# Substitutions in a minibinder against [ribosomal protein bS18]-alanine N-acetyltransferase

The target was [ribosomal protein bS18]-alanine N-acetyltransferase from Actinomycetota.

Target sequence: MSRAIRPMVPRDLSQVCAIERDVYTHEWSLSLFEQELQRDTSIALVCEDGGRVVGYLVADMFVDVWHVMNVAVHYGYRRMHVASDLLGAYFDITERRAHRGHTLEVRASNQAAIDLYRSYGFVGTGIRPRYYEDNSEDALIMWKDWDGDTA

Starting binder sequence: MSLKEELLKLFFFKVQKVPDMPTDEQLVDAIKKYFKGKLTKKQFNVLKDIILKIAKEAREAGLKPFEIPSLSDKEIKEIVEEVEKYR

In silico complex, binder last:
């Protein structure tokens, strides 16, 4: 396999932004991605195949919780374990750092993503009504490892 | 939308996702991290006061973070414009 998970670097951003535009209605600007790469509380990963970026994950520790903000896979690489490989690497990194858990939003209709997140121990805890602007779809809020109220 | 506006929008989005209302100290630290190198000292204090007032009002209303009303793009722009009046 020529596929590898590695830290995102500035030279990846043209390909990352192209995937972002195909996946998200209100995509992050290049400047926002650049800011995330500079923040020491961020995790930014790419999945590379033969020199191409085929997926990415961006997360940030805000206050004391990891927020998985962007997980996207190139259209031609779906169902090839790219998202699960990215998540696996993300959890390998975050297990080495103190935190109160992980949170994310996912389209309520995206059963494949919900099932993937459940396999990592995410649990649905709430709904943001009409969260996605393109079709007014609800977001399911999911949390992992939150059950311990920590002070 | 400017970088400051995008950062502020993302900041509020993340505040709404934490499980418990952050303390003022946690919010101040987060503002410092999010806007590092982007604000003068006076601008930082103006932004801090705005954010802490929103958090105070949310606590007084008994809101959980996800219940804090979202700010529109117009409101985000107005906050950044107010902050940028100061040197």
């Amino acid at each position: 396999m020529s596929r590898a998970i590695r830290p995102m670097v500035p030279r990846d951003l043209s390909q990352v932004c192209a995937i972002e535009r195909d996946v998200y209605t209100h995509e992050w600007s290049l400047s926002l991605f650049e800011q995330e790469l500079q923040r020491d509380t961020s995790i930014a990963l790419v999945c590379e195949d033969g020199g191409r970026v085929v997926g990415y994950l961006v997360a940030d520790m805000f206050v004391d919780v990891w927020h998985v903000m962007n997980v996207a896979v190139h259209y031609g690489y779906r169902r090839m374990h790219v998202a699960s490989d990215l998540l696996g690497a993300y959890f390998d990194i975050t297990e080495r750092r103190a935190h109160r858990g992980h949170t994310l939003e996912v389209r309520a209709s995206n059963q494949a993503a919900i099932d993937l997140y459940r396999s990592y121990g995410f649990v649905g805890t709430g709904i943001r009504p009409r969260y996605y602007e393109d079709n007014s779809e609800d977001a399911l809020i999911m949390w992992k490892d939150w059950d311990g109220d920590t002070a | 939308m400017s970088l400051k506006e995008e950062l502020l929008k993302l900041f509020f989005f993340k505040v709404q996702k934490v499980p418990d209302m952050p303390t003022d100290e946690q919010l101040v630290d987060a503002i410092k991290k999010y806007f590092k190198g982007k604000l003068t000292k006076k601008q930082f204090n103006v932004l801090k006061d705005i954010i802490l007032k929103i958090a105070k009002e949310a606590r007084e209303a008994g809101l959980k973070p996800f219940e804090i009303p979202s700010l529109s793009d117009k409101e985000i722009k107005e906050i950044v414009e107010e902050v940028e009046k100061y040197r």

All structures and binding outcomes described here were predicted by computation rather than measured.

## K14→R

Replacing K14 with arginine in the binder's first helix left computed binding about the same. The lysine formed a salt bridge with target D60 and lay against target F62 and M69. Arginine kept these contacts and reached target E36 and H67, but remained near the like charge of target R39. The added contacts brought no evident benefit, and the starting sequence remained the running best.

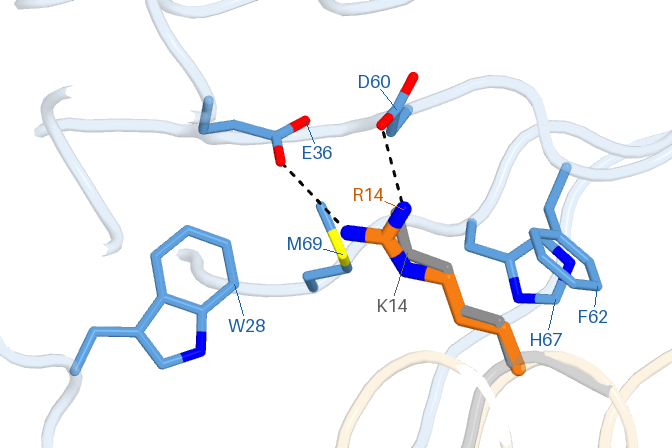
K14→R beside target E36, D60, F62, H67 and M69, with the old side chain gray, the new one orange and target residues blue. Throughout, dashed lines are the polar contacts of just the one model drawn; the discussion ignores those that don't recur across predictions.

## F13→K

The F13→K design was a better predicted binder and became the running best. In helix 1, phenylalanine had rested against target E105 and Y131, whereas lysine touched only Y131. Binder Q16, K17 and F66 gained contacts with target R128, T103 and G126, respectively. A flexible, positive side chain may suit this polar, partly acidic patch better than an aromatic ring, although the lysine formed no salt bridge.

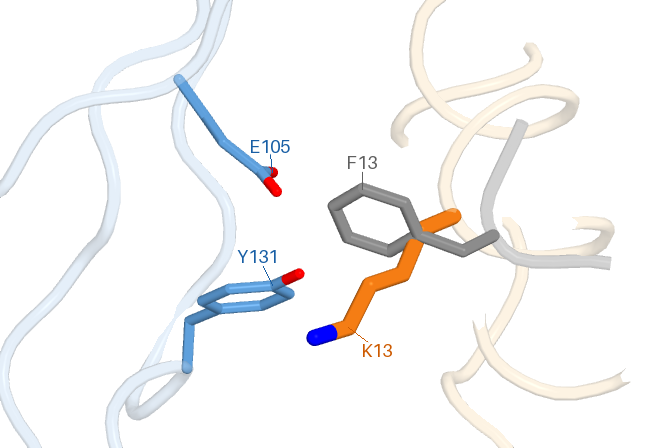
F13→K with target E105 and Y131.

## K33→Q

K33→Q, in helix 2, was expected neither to help nor to hurt and was not retained. Lysine had only grazed target R39, while glutamine formed a backbone hydrogen bond with it. Neither that bond nor the removal of a positive charge seemed to matter much.

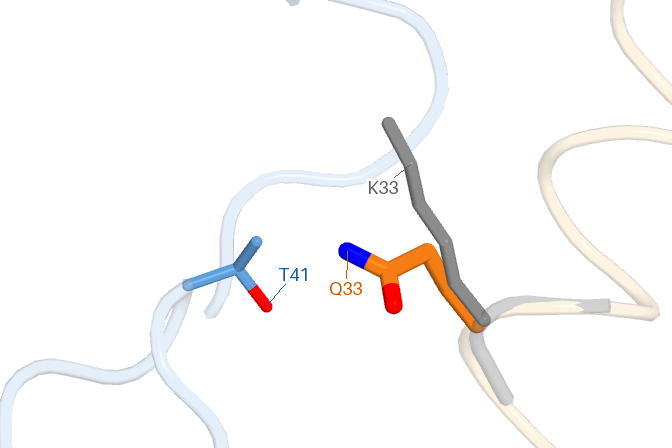
K33→Q near target T41.

## P19→W + D20→E

Computed binding went down with P19→W + D20→E, and the pair was discarded. In the loop after helix 1, proline had nestled against target V65 and W143, and aspartate had paired with target R100. Tryptophan kept only the W143 contact, and glutamate lost the salt bridge despite carrying the same charge. The larger residues may have fitted this loop poorly, but their effects could not be separated.

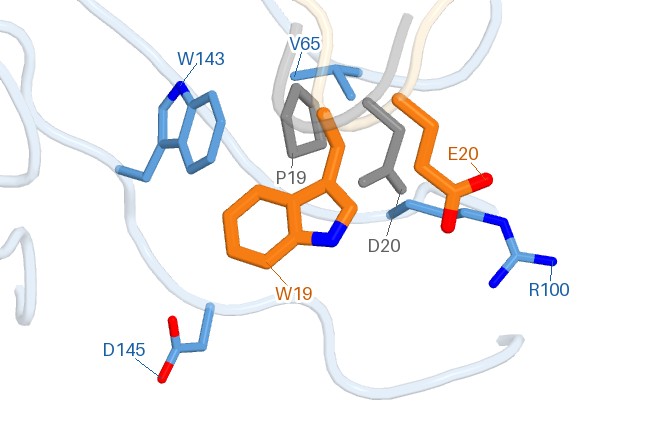
P19→W + D20→E with target V65, R100, W143 and D145.

## Y34→F

Y34→F made little difference to computed binding, so the running best stood. Both rings lay against target R39 from helix 2, and the phenylalanine residue added a backbone hydrogen bond to it. The tyrosine hydroxyl therefore appeared dispensable.

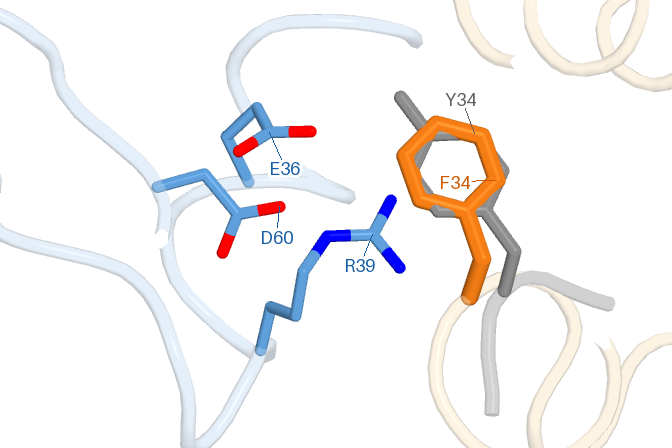
Y34→F among target E36, R39 and D60.

## P69→D

The loop substitution P69→D gave a comparable predicted binder and was set aside. Neither residue made lasting contact with the target, which probably explained the tolerance.

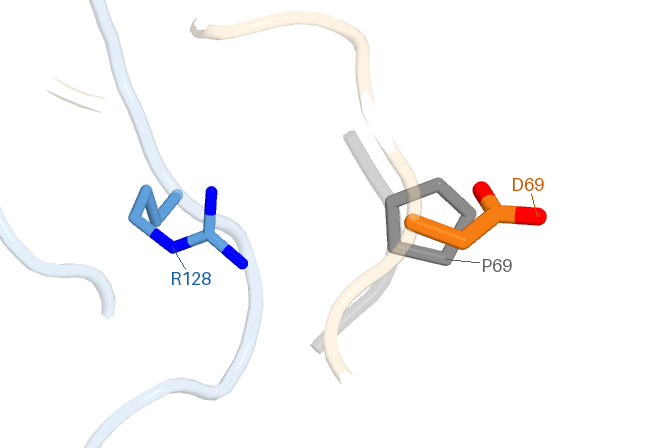
P69→D shown with target R128.

## L3→D + S70→K

L3→D + S70→K was expected to hurt and was not carried forward. Near the start of helix 1, leucine had leaned on target S31 and L32, whereas aspartate offered only a hydrogen bond to S31. At loop position 70, serine's hydrogen bond to target R128 gave way to a glancing contact between lysine and target E133. Binder K14, Q16 and K17 also lost some packing. Either substitution could have been responsible.

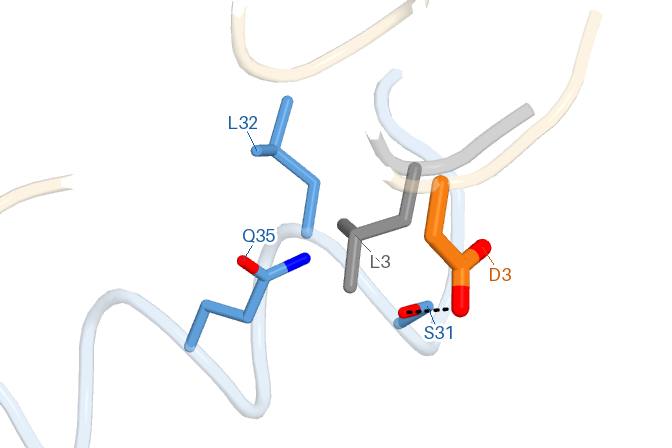
L3→D with target S31, L32 and Q35.

## S70→R

With S70→R, computed binding held level, and serine was kept. Arginine exchanged the hydrogen bond to target R128 for packing against target Y131. That bond thus seemed replaceable, which cast more suspicion on binder position 3 in the preceding pair.

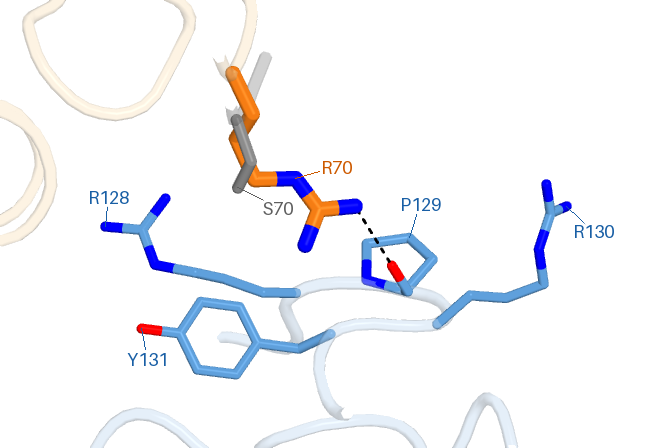
S70→R alongside target R128, P129, R130 and Y131.

## F66→H

F66→H produced neither a better nor a poorer predicted binder and was not adopted. The loop phenylalanine had rested on target G126, while the smaller, more polar histidine only brushed target R128. The original contact probably contributed little.

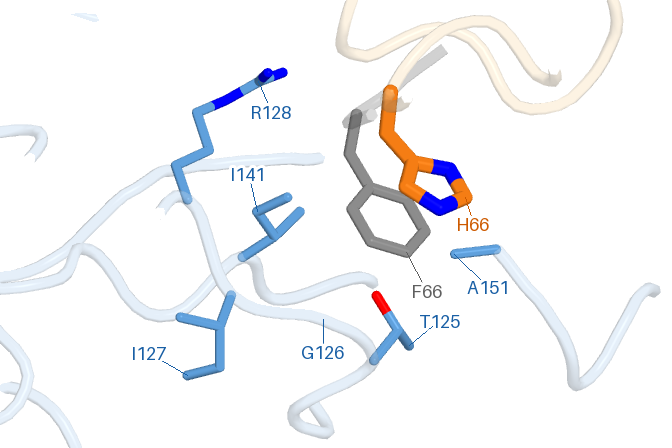
F66→H near target G126, I127, R128 and I141.

## V18→L

Computed binding went up with V18→L, which joined F13→K in the running best. Just beyond helix 1, valine had reached only target F62. Leucine, longer by one carbon, also met target V63 and V65, and binder L7 gained contacts with target L32 and Q35. Fuller coverage of the hydrophobic patch around target F62 was the likely source of the improvement.

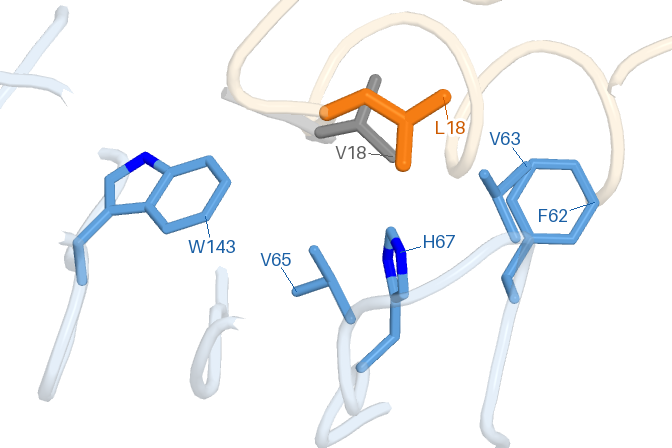
V18→L with target F62, V63, V65, H67 and W143.

## K9→N

K9→N, in helix 1, left computed binding essentially unchanged and was not kept. Lysine had formed a salt bridge with target E133, whereas the shorter, neutral asparagine had no persistent partner. Ion pairs can add little when water competes for both charges, as may have happened here.

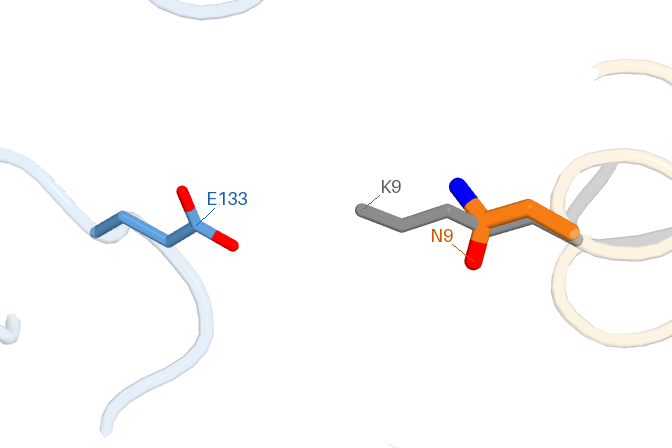
K9→N opposite target E133.

## K13→F

The reversal K13→F gave a poorer predicted binder, so lysine stayed. In the running best, lysine both lay against target Y131 and hydrogen-bonded to it. Phenylalanine touched target R128 and Y131, but its ring could not supply that bond. The comparison favored lysine in both directions, supporting a preference for a flexible, polar residue here.

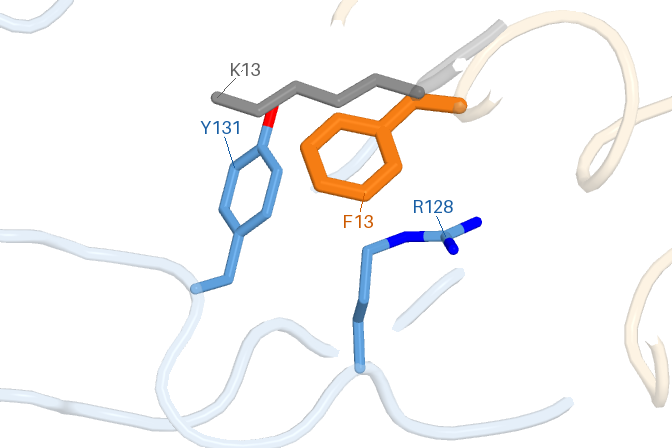
K13→F beside target R128 and Y131.

## D20→Q

D20→Q had no appreciable effect on computed binding, and the running best was unchanged. The loop lost its salt bridge to target R100, with glutamine only skimming that residue and target W146. Binder K17 meanwhile gained backbone hydrogen bonds to target T103 and W143. Either the salt bridge was worth little or these bonds offset its loss.

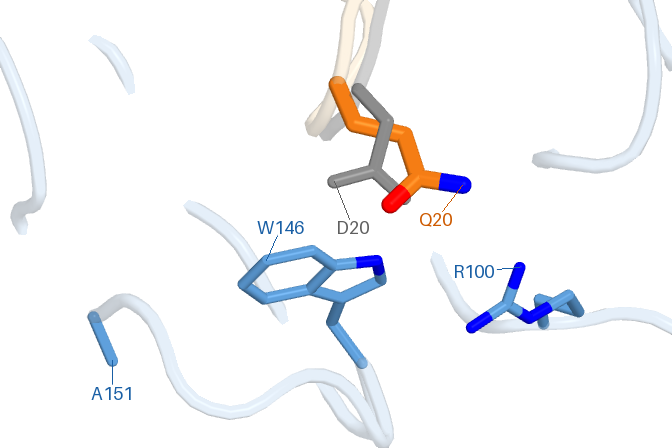
D20→Q with target R100, W146 and A151.

## K13→W + V15→D

Computed binding went down sharply with K13→W + V15→D, and the design was dropped. Before these helix 1 substitutions, lysine had engaged target Y131 and valine had sat against target F62. The altered binder could not be placed reliably, so its contacts were unknown. A carboxylate beside the hydrophobic F62 patch and a bulky ring at binder position 13 were both plausible causes, though neither was tested alone.

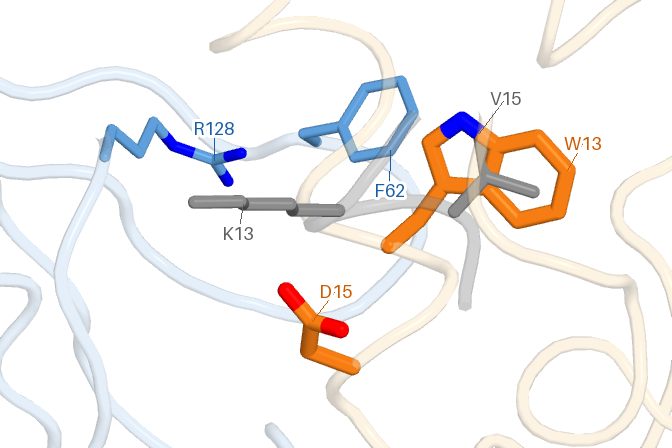
K13→W + V15→D with target F62 and R128, the old binder superimposed on the new pose.

## L3→E

L3→E was expected to hurt, and leucine was retained. Glutamate hydrogen-bonded to target S31 and Q35 but gave up leucine's contact with target L32. Binder E6 and L7 also lost their packing against that residue, and binder L10 parted from target M69. The new polar bonds apparently could not replace nonpolar packing, a reading consistent with the earlier design containing L3→D.

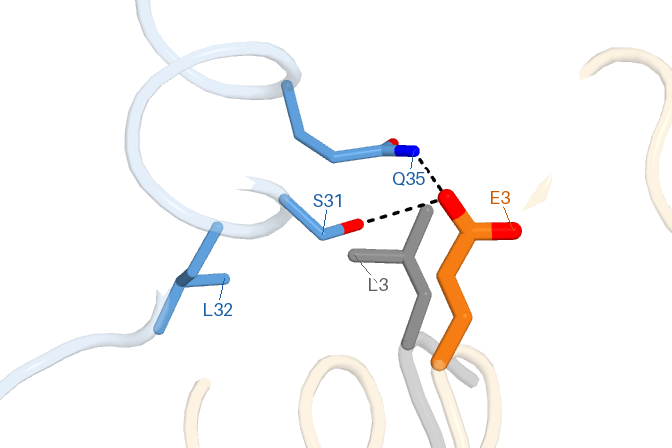
L3→E next to target S31, L32 and Q35.

## L3→I + Q26→V

The L3→I + Q26→V design matched the running best in predicted binding and did not displace it. Isoleucine preserved the contacts with target S31 and L32 and added target Q35. In helix 2, valine touched target V63 as glutamine had. Unlike the acidic residues, a second aliphatic side chain seemed acceptable at binder position 3.

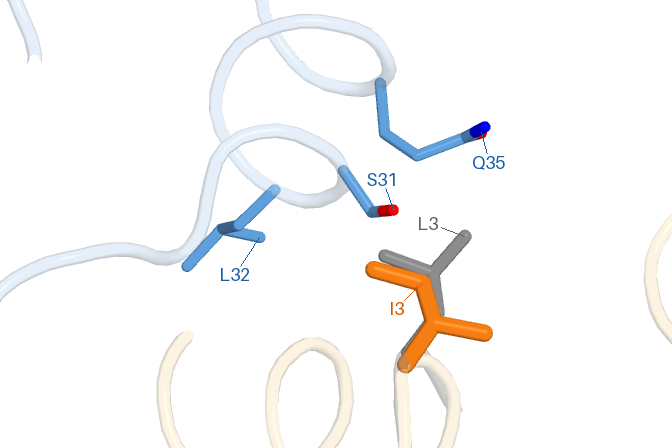
L3→I with target S31, L32 and Q35.

## E6→Q + L10→D

Combining E6→Q + L10→D in helix 1 yielded a poorer predicted binder, which was discarded. Glutamate had hydrogen-bonded to target S29, including its backbone, while glutamine made only faint contact. Leucine had fitted among target W28, L32 and M69, whereas aspartate lost that packing and brought a negative charge close to target E36. Weaker hydrogen bonding, lost hydrophobic contact and repulsion could each have contributed.

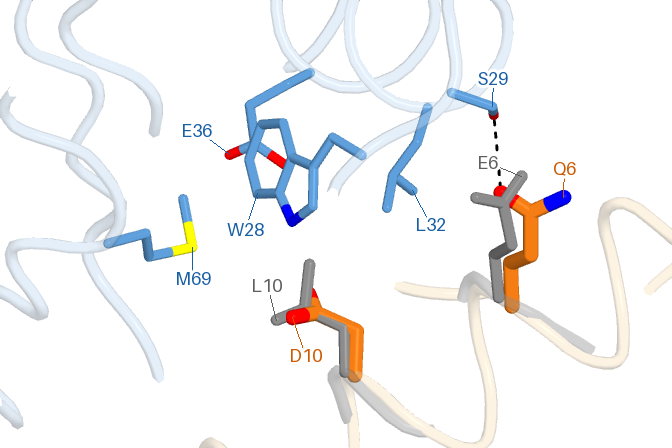
E6→Q + L10→D among target W28, S29, L32, E36 and M69.

## D20→K + A30→I

D20→K + A30→I lowered computed binding, and neither substitution was kept. Lysine lost the loop's salt bridge to target R100. In helix 2, isoleucine retained alanine's contact with target F62 and added target V63, but binder K9 and L10 lost contact with target E133 and L32, respectively. Since D20→Q had been tolerated, the charge reversal or the added bulk at position 30 may have mattered more than the missing R100 bridge.

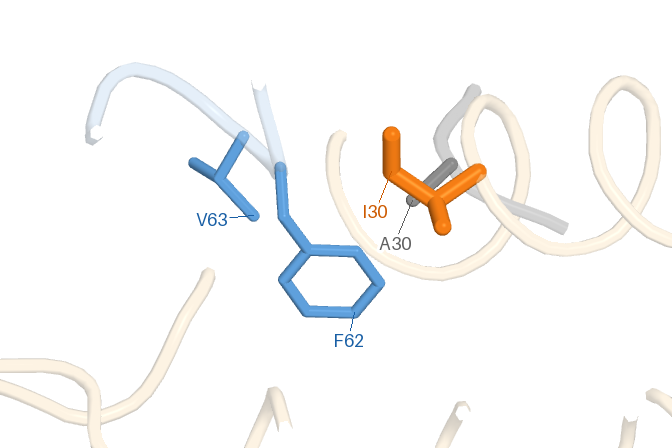
A30→I beside target F62 and V63.

## Y34→Q + K38→Q

Y34→Q + K38→Q was expected to help, and both substitutions entered the running best. At position 34, tyrosine's contacts with target R39 and F62 gave way to a backbone hydrogen bond with target Q35. In the following loop, binder Q38 kept lysine's hydrogen bond to target Q35 and also packed against it. Binder K33 and K36 gained contacts with target T41 and Q35, respectively. The neutral amides may have let this segment settle against the target's polar edge, although neither could be credited alone.

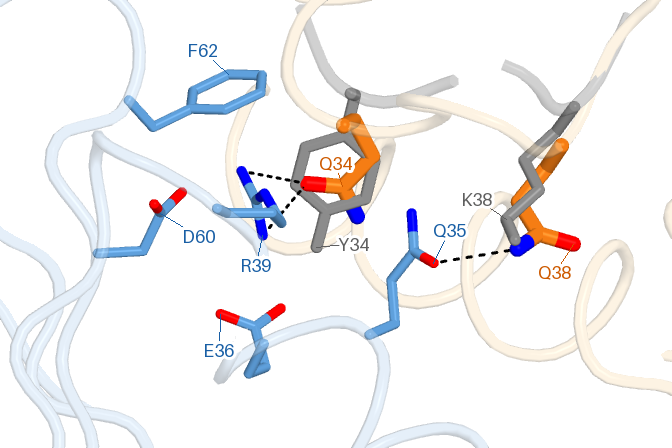
Y34→Q + K38→Q with target Q35, E36, R39, D60 and F62.

## F13→K + V18→L + Y34→Q + K38→Q

The best design overall carried these four substitutions. It was a far better predicted binder than the starting sequence, and its interface was modelled with confidence.

Final binder sequence: MSLKEELLKLFFKKVQKLPDMPTDEQLVDAIKKQFKGQLTKKQFNVLKDIILKIAKEAREAGLKPFEIPSLSDKEIKEIVEEVEKYR

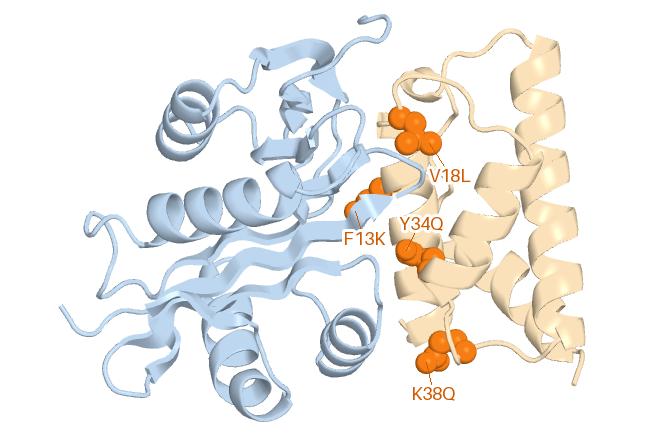
The whole final complex, with the target pale blue, the binder pale orange and side chains that differ from the start as orange spheres.

For this target, the predictions favored nonpolar packing on two patches. Binder L3, L7 and L10 covered the surface around target W28, L32 and M69, with isoleucine also tolerated at position 3. Binder F11, V15, L18 and A30 gathered around target F62, where leucine outperformed valine at position 18, and binder P19 extended the interface to target W143.

Around these patches, the predictions favored lysine at binder position 13, beside target Y131, and the glutamine pair at 34 and 38, facing target Q35. Binder E6 hydrogen-bonded to target S29, while binder K14 and K17 paired with target D60 and E105, although the worth of these bonds was not isolated. The single substitutions tried at binder positions 9, 14, 20, 33, 66, 69 and 70 made little difference.

The predictions argued against an acidic residue at binder position 3 and an aromatic one at 13. Less certainly, because the evidence came from paired substitutions, they also disfavored aspartate at 10 or 15, enlarging 19 and 20 together, and combining a positive charge at 20 with added bulk at 30.